# Shaping a nanobody against GDP-mannose pyrophosphatase

The target is GDP-mannose pyrophosphatase from Rhodospirillales.

Target sequence: MPPSTRRADYRRYRELVTERPDWFVNGPDGIQILLEDADIRAAQRHIAKRNRAIGLPPASASVGVLSEDRYVVALRDAIRFPDGSLGTHNRVIYANPDGVAVLAVTAGRIVLIRIYRHPVRRWMLEIPRGTVEAGHSLEQTVHQEMAEEVGGAISRMVHMGRTTSDTSLCTGRVDLYFAEIDGVGKPQLSEGIGQILLVTPDEFMAMAERREIEDAYALAAFAQARIRGLV

Starting nanobody, numbered sequentially along the chain: QVKLQQSGGGLVQPGGSLRLSCAASESISSKNVMGWYRQAPGNQRELVATIDYGGIAIYADSVKGRFTISRDNAKNTVYLQMNNLEPGDTAVYYCNLAIFPSRDEVENYWGQGTQVTVSS

The predicted pose of the binder on its target:
């Protein structure tokens, strides 16, 4: 596939820096995002020179927005490494980067859902999860996701910490919860859920050992619940 | 202790409408979800709709397009507008308030229930 000649949208990038300063915060160390025009131009020149040596077009070093819709922004930053060297680095920033995933139990059994996942084009065996909308708490989200996906009301909950997804590129992260619920209702087909399964912790472990559970959040939540003595 | 005062309900013909109300006895923090569940004889209690403090609502598939949940945070009250009622909607309807004092706590409050009967 030939390299792209399309330059990153720098004007849009500057708008995002103003609109979302929280996306461009530098800590006291680590890799620094360069935001001054002169610094950005220096990083672009440095990478363009190296890219030309390997046959890539000038646009491959451009800083700015690569793609944007209501769900995600893909962009390329100018950066400075801790040793002072210059570079560029891509990021995929989710409009709603926060989520919850719930290891729910009822009558000693773990709730699993069989859900169709469009990005992987398969039915997956997962624990319930959802996106945290701006301005809404984790707790309200967990309650409504359990009601929506499995029809249960939560009687007890335990926050089990945060898990990050692919930190090499993406900003997504998930807070894991344990929840006791008063029962399960009918699966919501409009959510892509075709089945609700109830399994004991021992059955869960056997399924995980047989690799029937590929959902990293299900595995992480089970591990956390086991460590805490919740299951 | 929070108490939930339900009102509304009753007998209605198929295709008719009813509006349920549920008021909490005291002001509630912004971390809460209010909702409606229903239970017909011989069945498990099932979701009807929930609405969080910020106004995000969810509905069971069986009521989507016919029922609307809303809330008035100043009055600590949740409403359920039920339109185009069917005999399958006959049940006792329970108001629920879930309060989250911390990340690790949930307090559930339930109303006493109100009968909705849709008779042919």
């Amino acid at each position: 596939m030939p390299p792209s000649t399309r330059r990153a949208d720098y004007r849009r990038y500057r708008e995002l820096v103003t609109e979302r300063p929280d996306w461009f915060v530098n800590g006291p160390d680590g890799i620094q995002i360069l935001l001054e025009d002169a610094d950005i131009r220096a990083a672009q020149r440095h990478i363009a020179k190296r890219n030309r040596a390997i046959g890539l077009p000038p646009a491959s070093a451009s800083v700015g927005v690569l793609s944007e819709d209501r769900y995600v922004v893909a962009l390329r930053d100018a950066i400075r490494f801790p040793d002072g060297s210059l570079g560029t680095h891509n990021r995929v920033i989710y409009a709603n980067p926060d989520g919850v995933a719930v290891l729910a139990v009822t009558a000693g059994r773990i709730v699993l859902i069989r859900i169709y996942r469009h990005p992987v084009r398969r039915w997956m065996l997962e624990i319930p999860r959802g996106t945290v909308e701006a301005g809404h708490s984790l707790e309200q989200t967990v309650h409504q996701e359990m009601a929506e996906e499995v029809g249960g009301a939560i009687s007890r909950m335990v926050h089990m910490g945060r898990t990050t997804s692919d930190t090499s590129l993406c900003t997504g992260r998930v807070d894991l919860y344990f929840a006791e619920i008063d029962g399960v209702g009918k699966p919501q087909l409009s959510e892509g859920i075709g089945q609700i399964l109830l399994v004991t912790p021992d059955e869960f472990m056997a399924m995980a050992e047989r690799r029937e559970i590929e959902d990293a959040y299900a595995l992480a939540a089970f591990a956390q619940a086991r460590i805490r003595g919740l299951v | 202790q929070v108490k939930l005062q339900q009102s509304g309900g009753g007998l209605v013909q198929p295709g008719g409408s009813l509006r349920l109300s549920c008021a909490a006895s005291e002001s509630i923090s912004s971390k809460n979800v209010m909702g409606w569940y229903r239970q017909a004889p011989g069945n498990q209690r099932e979701l009807v709709a929930t609405i969080d403090y910020g106004g995000i609502a969810i509905y069971a598939d069986s009521v989507k397009g016919r029922f609307t949940i809303s809330r008035d945070n100043a009055k600590n009250t949740v409403y359920l507008q039920m339109n185009n009622l069917e005999p399958g909607d006959t049940a006792v309807y329970y108001c629920n308030l879930a309060i989250f004092p911390s990340r690790d706590e949930v307090e559930n409050y339930w109303g006493q229930g109100t009968q909705v009967t849709v008779s042919s």

All structures and binding effects here are inferred by computation, and none is measured.

## The CDR loops

Q: What do glutamine in place of Ser30 and methionine in place of Val33, both in the binder's CDR1, do to the strength of the complex?

A: They are predicted to weaken it greatly. Val33 rests against target Gln140, His143 and Gln144 on a helix, while binder Ser30 only grazes Gln140. The variant has no reliable bound structure. Methionine may be too long for valine's space, but this step cannot separate the two replacements. The starting design remains the parent sequence, on which the next step builds.

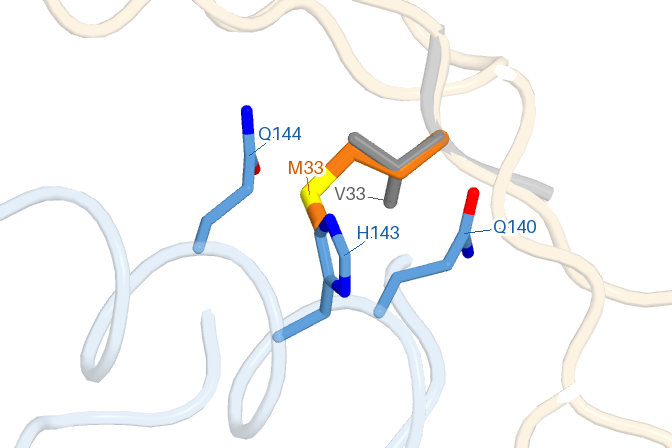
Methionine (orange) in place of Val33 (gray), laid onto the parent's pose, with target Gln140, His143 and Gln144 in blue. In every panel, a dashed line is a polar contact in that particular model; the description keeps to bonds found in a majority of the models.

Q: Does serine in place of Asp104, in CDR3, make this a better binder?

A: Yes, by prediction it does. Both residues hydrogen-bond to the backbone of target His159, and binder Tyr53 loses a backbone hydrogen bond to target Gln140, so the contacts do not explain the gain. Perhaps a neutral hydroxyl sheds its water more cheaply than a carboxylate. Ser104 joins the parent sequence.

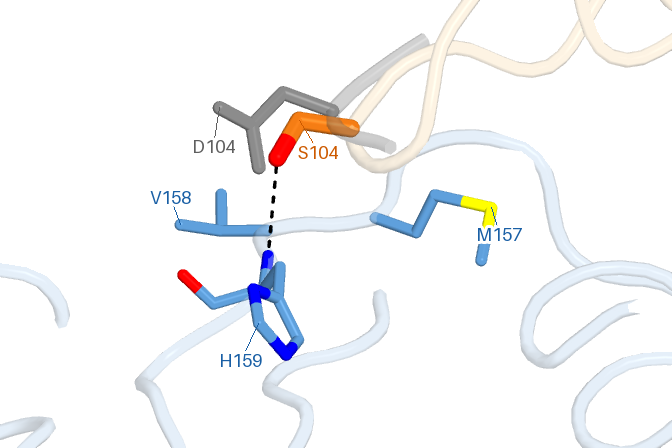
Serine in place of Asp104, with target Met157, Val158 and His159.

Q: How would glutamate in place of Asp52 and tyrosine in place of Ile56, both in CDR2, change engagement with the target?

A: They strengthen the modelled engagement. Glu52, one carbon longer than aspartate, keeps the hydrogen bond to target His136 and the contact with Gln144, and now also lies against His136. Tyr56 finds no steady partner, whereas Ile56 touches target Glu133 and His136 and makes a backbone hydrogen bond to Gln144.

Elsewhere, binder Lys31 settles against target Glu139, and binder Gln44 and Leu47 gain hydrogen bonds to the target backbone at Val184 and Gly151, respectively. Neither replacement can be credited alone, and both are carried forward.

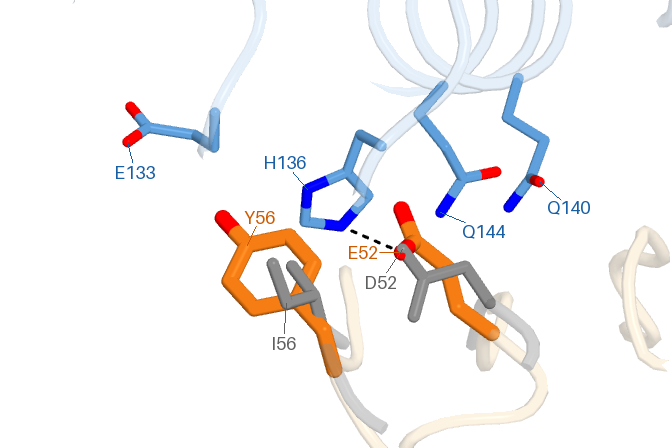
Glutamate in place of Asp52 and tyrosine in place of Ile56, with target Glu133, His136, Gln140 and Gln144.

Q: Should serine in place of the binder's Val33 be considered a gain-of-binding replacement?

A: No, it is predicted to lose binding. Valine fits against target His143 and Gln144, while the smaller, polar serine only brushes His143. Binder Glu52 gains a hydrogen bond to Gln144, but binder Thr50 loses its own, and binder Ala98 loses its packing against His143. Valine's nonpolar bulk seems to help seat this patch, and it stays.

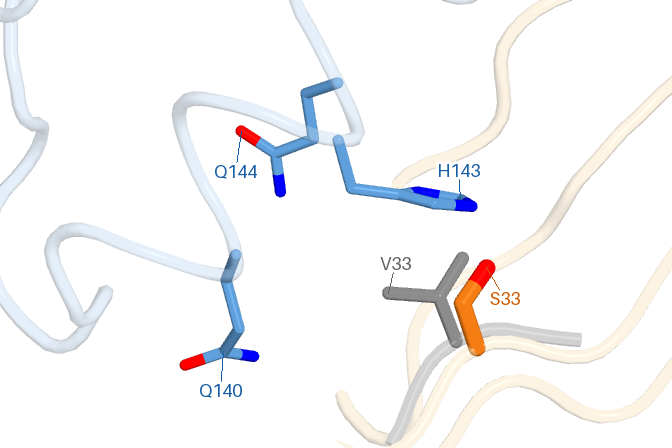
Serine in place of Val33, with target Gln140, His143 and Gln144.

Q: How is binding affected by isoleucine in place of Val33 and phenylalanine in place of Glu52 in the binder?

A: Very negatively, in the prediction. In the parent sequence, Val33 meets target His143 and Gln144, and Glu52 hydrogen-bonds to target His136. Both replacements add bulk, and a phenyl ring cannot supply that bond. No dependable complex emerges to show which change matters, and neither is kept.

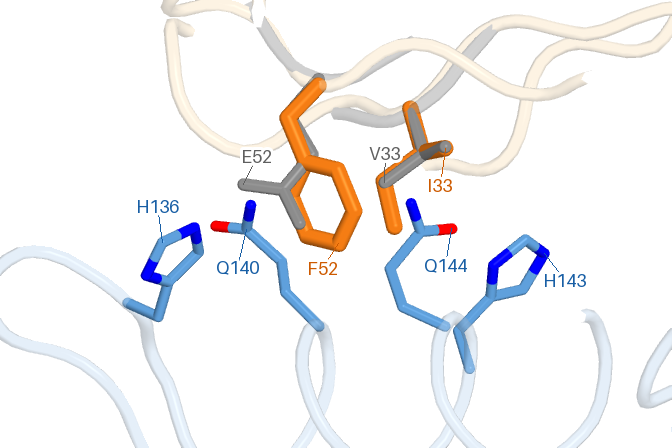
Isoleucine in place of Val33 and phenylalanine in place of Glu52, laid onto the parent's pose, with target His136, Gln140, His143 and Gln144.

Q: Is binding lost with valine in place of Tyr59, in CDR2?

A: No, predicted binding is roughly preserved. Tyrosine only skims target Gln188, and valine has no steady contact. Binder Lys64 also loses its hydrogen bond to target Ser190. The ring appears to contribute little, but with no clear gain the parent sequence keeps Tyr59.

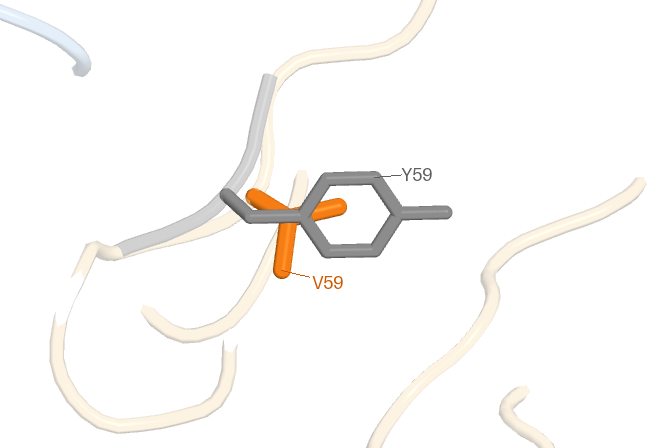
Valine in place of Tyr59, with no target residue near enough to draw.

## Around the target helix

Q: What do glutamate in place of the binder's Ser30 and phenylalanine in place of its Glu52 do to the strength of the complex?

A: They sharply weaken the modelled complex. Ser30 has no steady target contact to lose, whereas Glu52 engages target His136 and Gln144. That makes position 52 the likelier cause, although the variant cannot be placed with confidence and an effect of the new charge at 30 remains possible. Both are dropped.

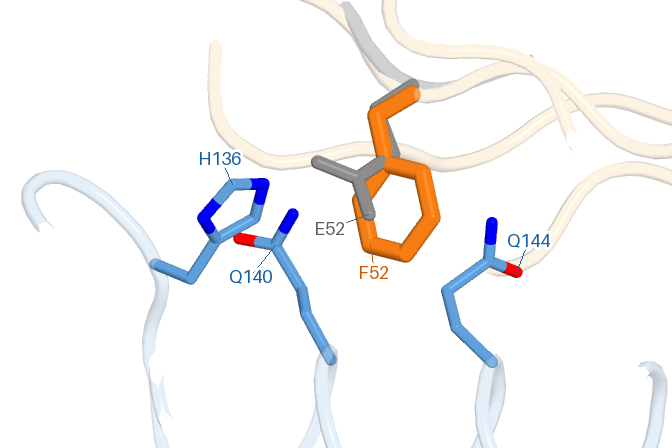
Phenylalanine in place of Glu52, laid onto the parent's pose, with target His136, Gln140 and Gln144.

Q: Does isoleucine in place of Ser102, in CDR3, make this a better binder?

A: No, it is predicted to be a much worse one. Ser102 makes only glancing contact with target Glu139, and the variant has no reliable pose, so contacts do not explain the loss. The loop may need a small or polar residue here to hold its shape. Ser102 stays.

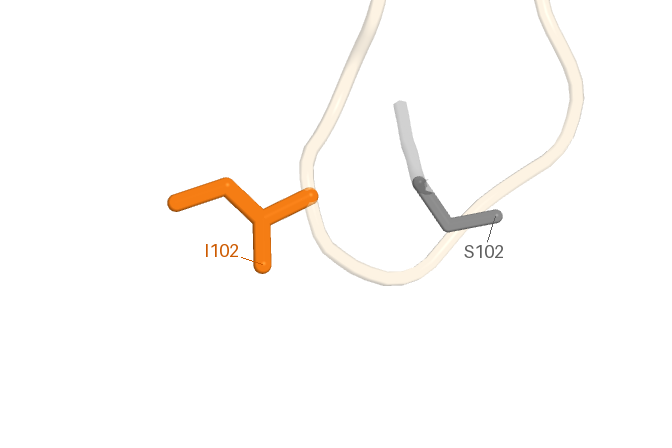
Isoleucine in place of Ser102, laid onto the parent's pose, with no target residue near enough to draw.

Q: How would glutamine in place of Thr50 and arginine in place of Phe100 change the binder's engagement with the target?

A: They are expected to weaken it severely. Thr50 in CDR2 hydrogen-bonds to target Gln144. Phe100 in CDR3 nestles among target Glu139, Gln140, His143 and Met157, bridging helix and strand. The variant finds no convincing placement. A flexible, charged arginine plausibly substitutes poorly for that ring, but the longer glutamine could also be responsible. Neither is adopted.

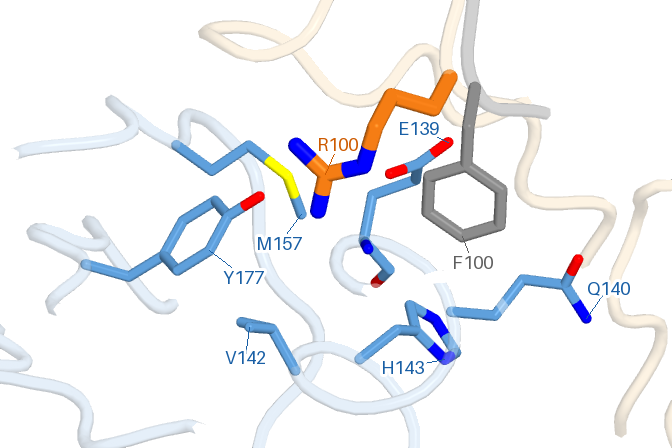
Arginine in place of Phe100, laid onto the parent's pose, with target Glu139, Gln140, Val142, His143, Met157 and Tyr177.

Q: Should phenylalanine in place of the binder's Glu52, on its own, count as a gain of binding?

A: No, computed binding falls steeply. The carboxylate that hydrogen-bonds to target His136 is gone, and no trustworthy complex forms. This polar patch, which includes target Gln144, probably suits a flexible hydrogen-bonding side chain better than a nonpolar ring. Phe52 could thus account for both earlier losses that include it, though this does not clear its partners. Glu52 stays.

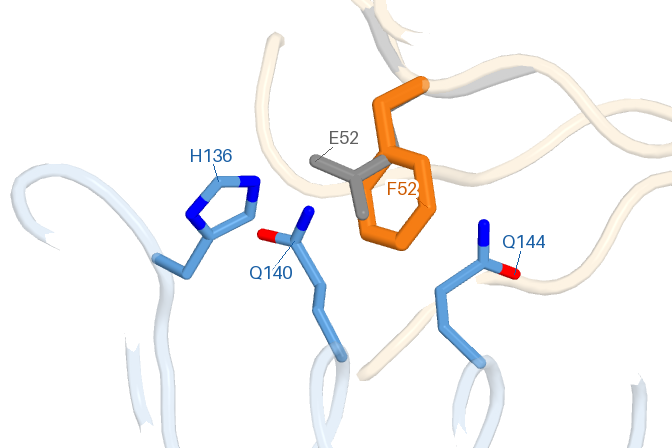
Phenylalanine alone in place of Glu52, laid onto the parent's pose, with target His136, Gln140 and Gln144.

## The base of CDR3

Q: How is binding affected by phenylalanine in place of Asn96 and leucine in place of Ala98, both in CDR3?

A: The predicted effect is strongly negative. Ala98 sits against target His143, which binder Asn96 scarcely reaches. Enlarging both may crowd this region, but the variant's position on the target is too uncertain to tell. The parent sequence is unchanged.

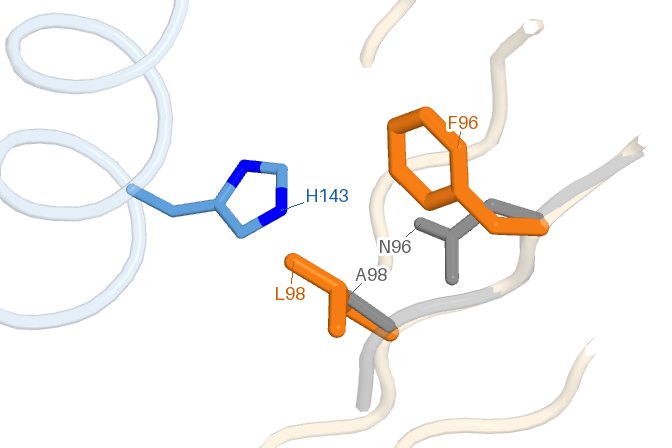
Phenylalanine in place of Asn96 and leucine in place of Ala98, laid onto the parent's pose, with target His143.

Q: Is binding lost with tyrosine in place of the binder's Glu52 and leucine in place of its Ala98?

A: Yes, predicted binding declines greatly. Glu52 contacts target His136 and Gln144, and Ala98 contacts target His143, but the variant yields no reliable pose for comparison. Tyrosine may fit poorly at 52, as phenylalanine seems to. Leu98 is not isolated in either of its pairings, so its share is unknown. Both are discarded.

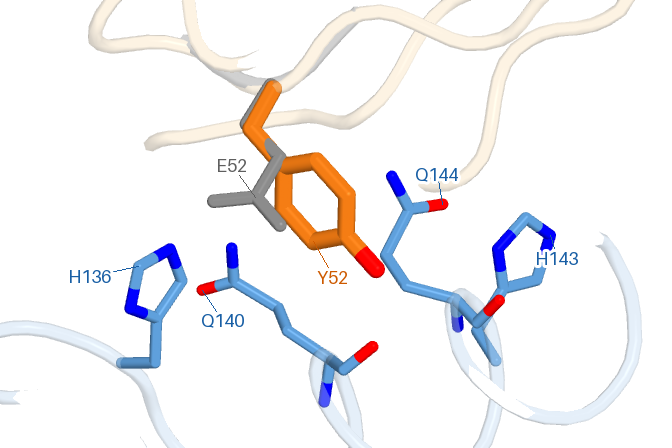
Tyrosine in place of Glu52, laid onto the parent's pose, with target His136, Gln140, His143 and Gln144.

Q: What does isoleucine in place of the binder's Ala98 do to the strength of the complex?

A: It is predicted to strengthen it greatly. The side chain trades contact with target His143, on the helix, for Ala153, on the strand. The binder's framework gains contacts too: Tyr37 meets target Gly152, Arg45 forms a backbone-to-backbone hydrogen bond with target Val184, and Glu46 forms a salt bridge with target Lys186.

In exchange, binder Lys31 and Val33 lose packing against target Glu139 and Gln144, respectively, and binder Gln44 loses its bond to Val184. Isoleucine, which branches closer to the backbone than leucine, may fill a nonpolar gap and reseat the binder. Ile98 enters the parent sequence.

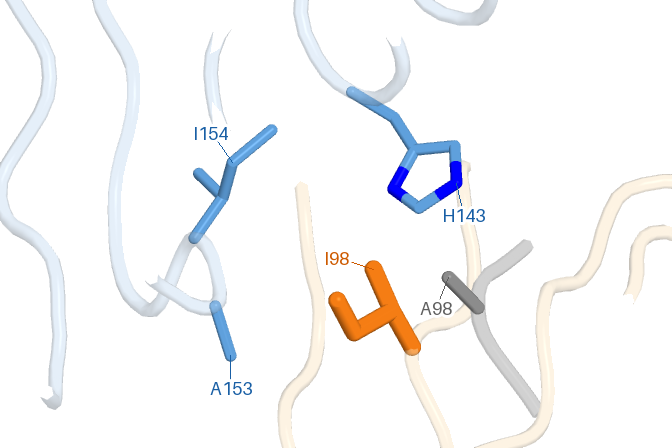
Isoleucine in place of Ala98, with target His143, Ala153 and Ile154.

## Across the target helix and strand

Q: Does tyrosine in place of Ser102, in CDR3, make this a better binder?

A: No, a far worse one by prediction. Serine only lightly touches target Glu139 and Met157, and the variant has no dependable placement, so the contacts again offer little explanation. Tyrosine retains a hydroxyl yet fares badly, as isoleucine does here, suggesting that size is the problem. Ser102 is retained.

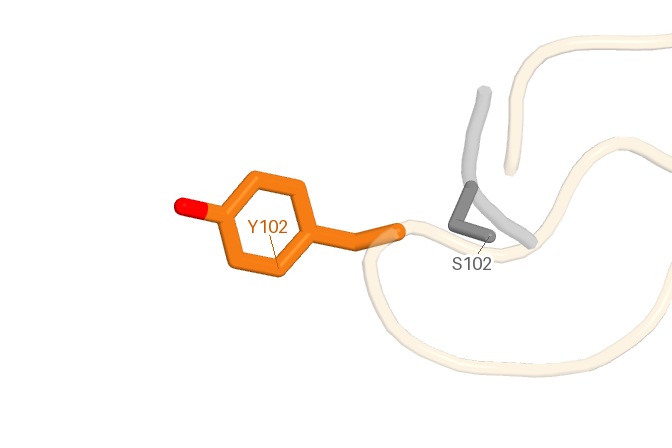
Tyrosine in place of Ser102, laid onto the parent's pose, with no target residue near enough to draw.

Q: How would leucine in place of Val33 change the binder's engagement with the target?

A: It greatly weakens the computed engagement. Valine rests against target His143, while the leucine variant gives no convincing complex. Leucine is also nonpolar, so its extra carbon or different branching is the likely cause. Together with the serine result, this suggests a space closely matched to valine, which stays.

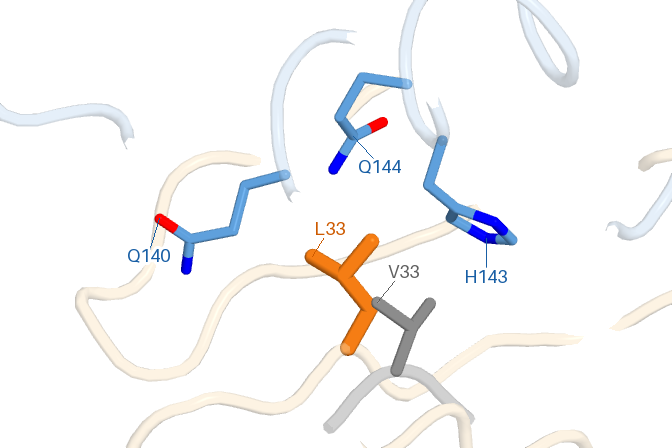
Leucine in place of Val33, with target Gln140, His143 and Gln144.

Q: Should glycine in place of Ser104, in CDR3, be considered a gain-of-binding replacement?

A: No, it brings a large predicted loss. In this parent sequence Ser104 only grazes target Met157 and His159, too little to explain why the variant has no reliable pose. Glycine allows more backbone freedom than serine or aspartate and may loosen the loop. Ser104 is kept.

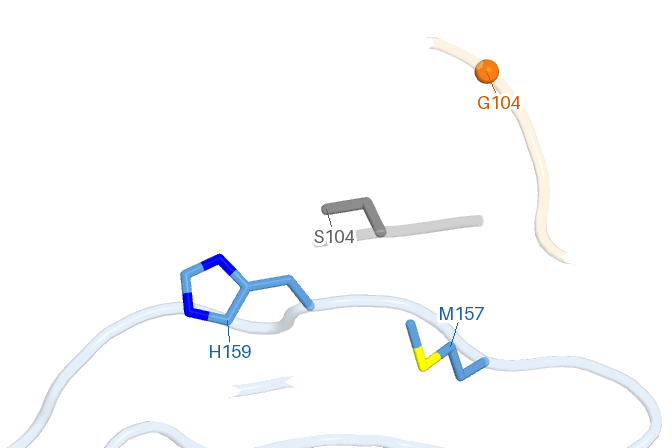
Glycine in place of Ser104, laid onto the parent's pose, with target Met157 and His159.

Q: How is binding affected by serine in place of Asn108, in CDR3?

A: Hardly at all, in the prediction. Asparagine hydrogen-bonds to the backbone of target Ile154 and lies against target Ser155. The shorter serine keeps only the Ser155 contact, suggesting that the hydrogen bond adds little. The parent sequence keeps Asn108.

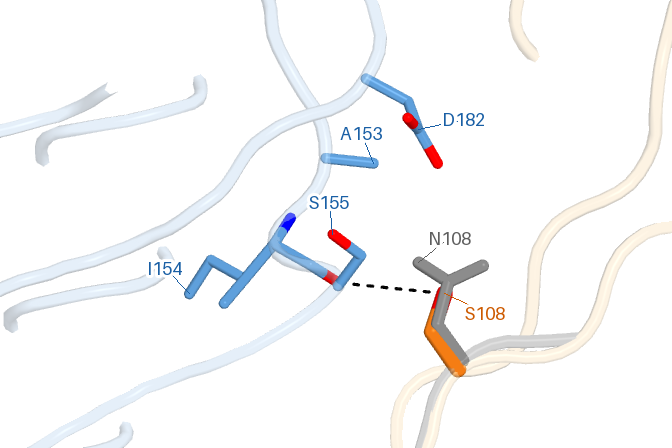
Serine in place of Asn108, with target Ala153, Ile154, Ser155 and Asp182.

## The whole interface

The best design overall carries glutamate in place of Asp52, tyrosine in place of Ile56, isoleucine in place of Ala98 and serine in place of Asp104. It is predicted to bind far better than the starting design, and its interface is modelled with confidence.

Final sequence: QVKLQQSGGGLVQPGGSLRLSCAASESISSKNVMGWYRQAPGNQRELVATIEYGGYAIYADSVKGRFTISRDNAKNTVYLQMNNLEPGDTAVYYCNLIIFPSRSEVENYWGQGTQVTVSS

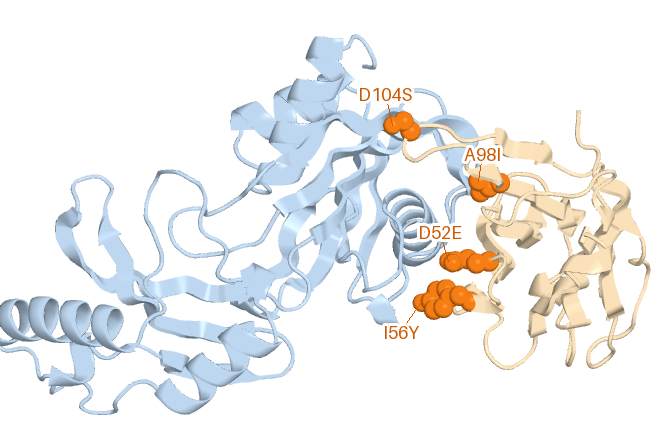
The whole final complex, with the target pale blue, the binder pale orange and the side chains that differ from the start as orange spheres.

Against the target helix, the predictions favor valine at binder position 33, resting on target His143, and a flexible, polar side chain at 52. In the final model, Glu52 hydrogen-bonds to target Gln140 and Gln144, and binder Tyr56 to target Glu148, although their benefit is seen only as a pair. Binder Phe100 spans helix and strand, so an aromatic ring there looks worth keeping.

Against the target strand, they favor nonpolar packing, especially isoleucine at 98 beside target Ala153. Binder Tyr37, Val106 and Trp110 also cover this strand, while framework Arg45, Glu46 and Asp61 add polar contacts farther along the target, though none of these is varied. Within CDR3, serine is favored at 102 and 104 despite little direct contact. Positions 59 and 108 tolerate the smaller residues tried.

The predictions argue against serine or leucine at 33, phenylalanine and possibly tyrosine at 52, bulky side chains at 102, and glycine at 104.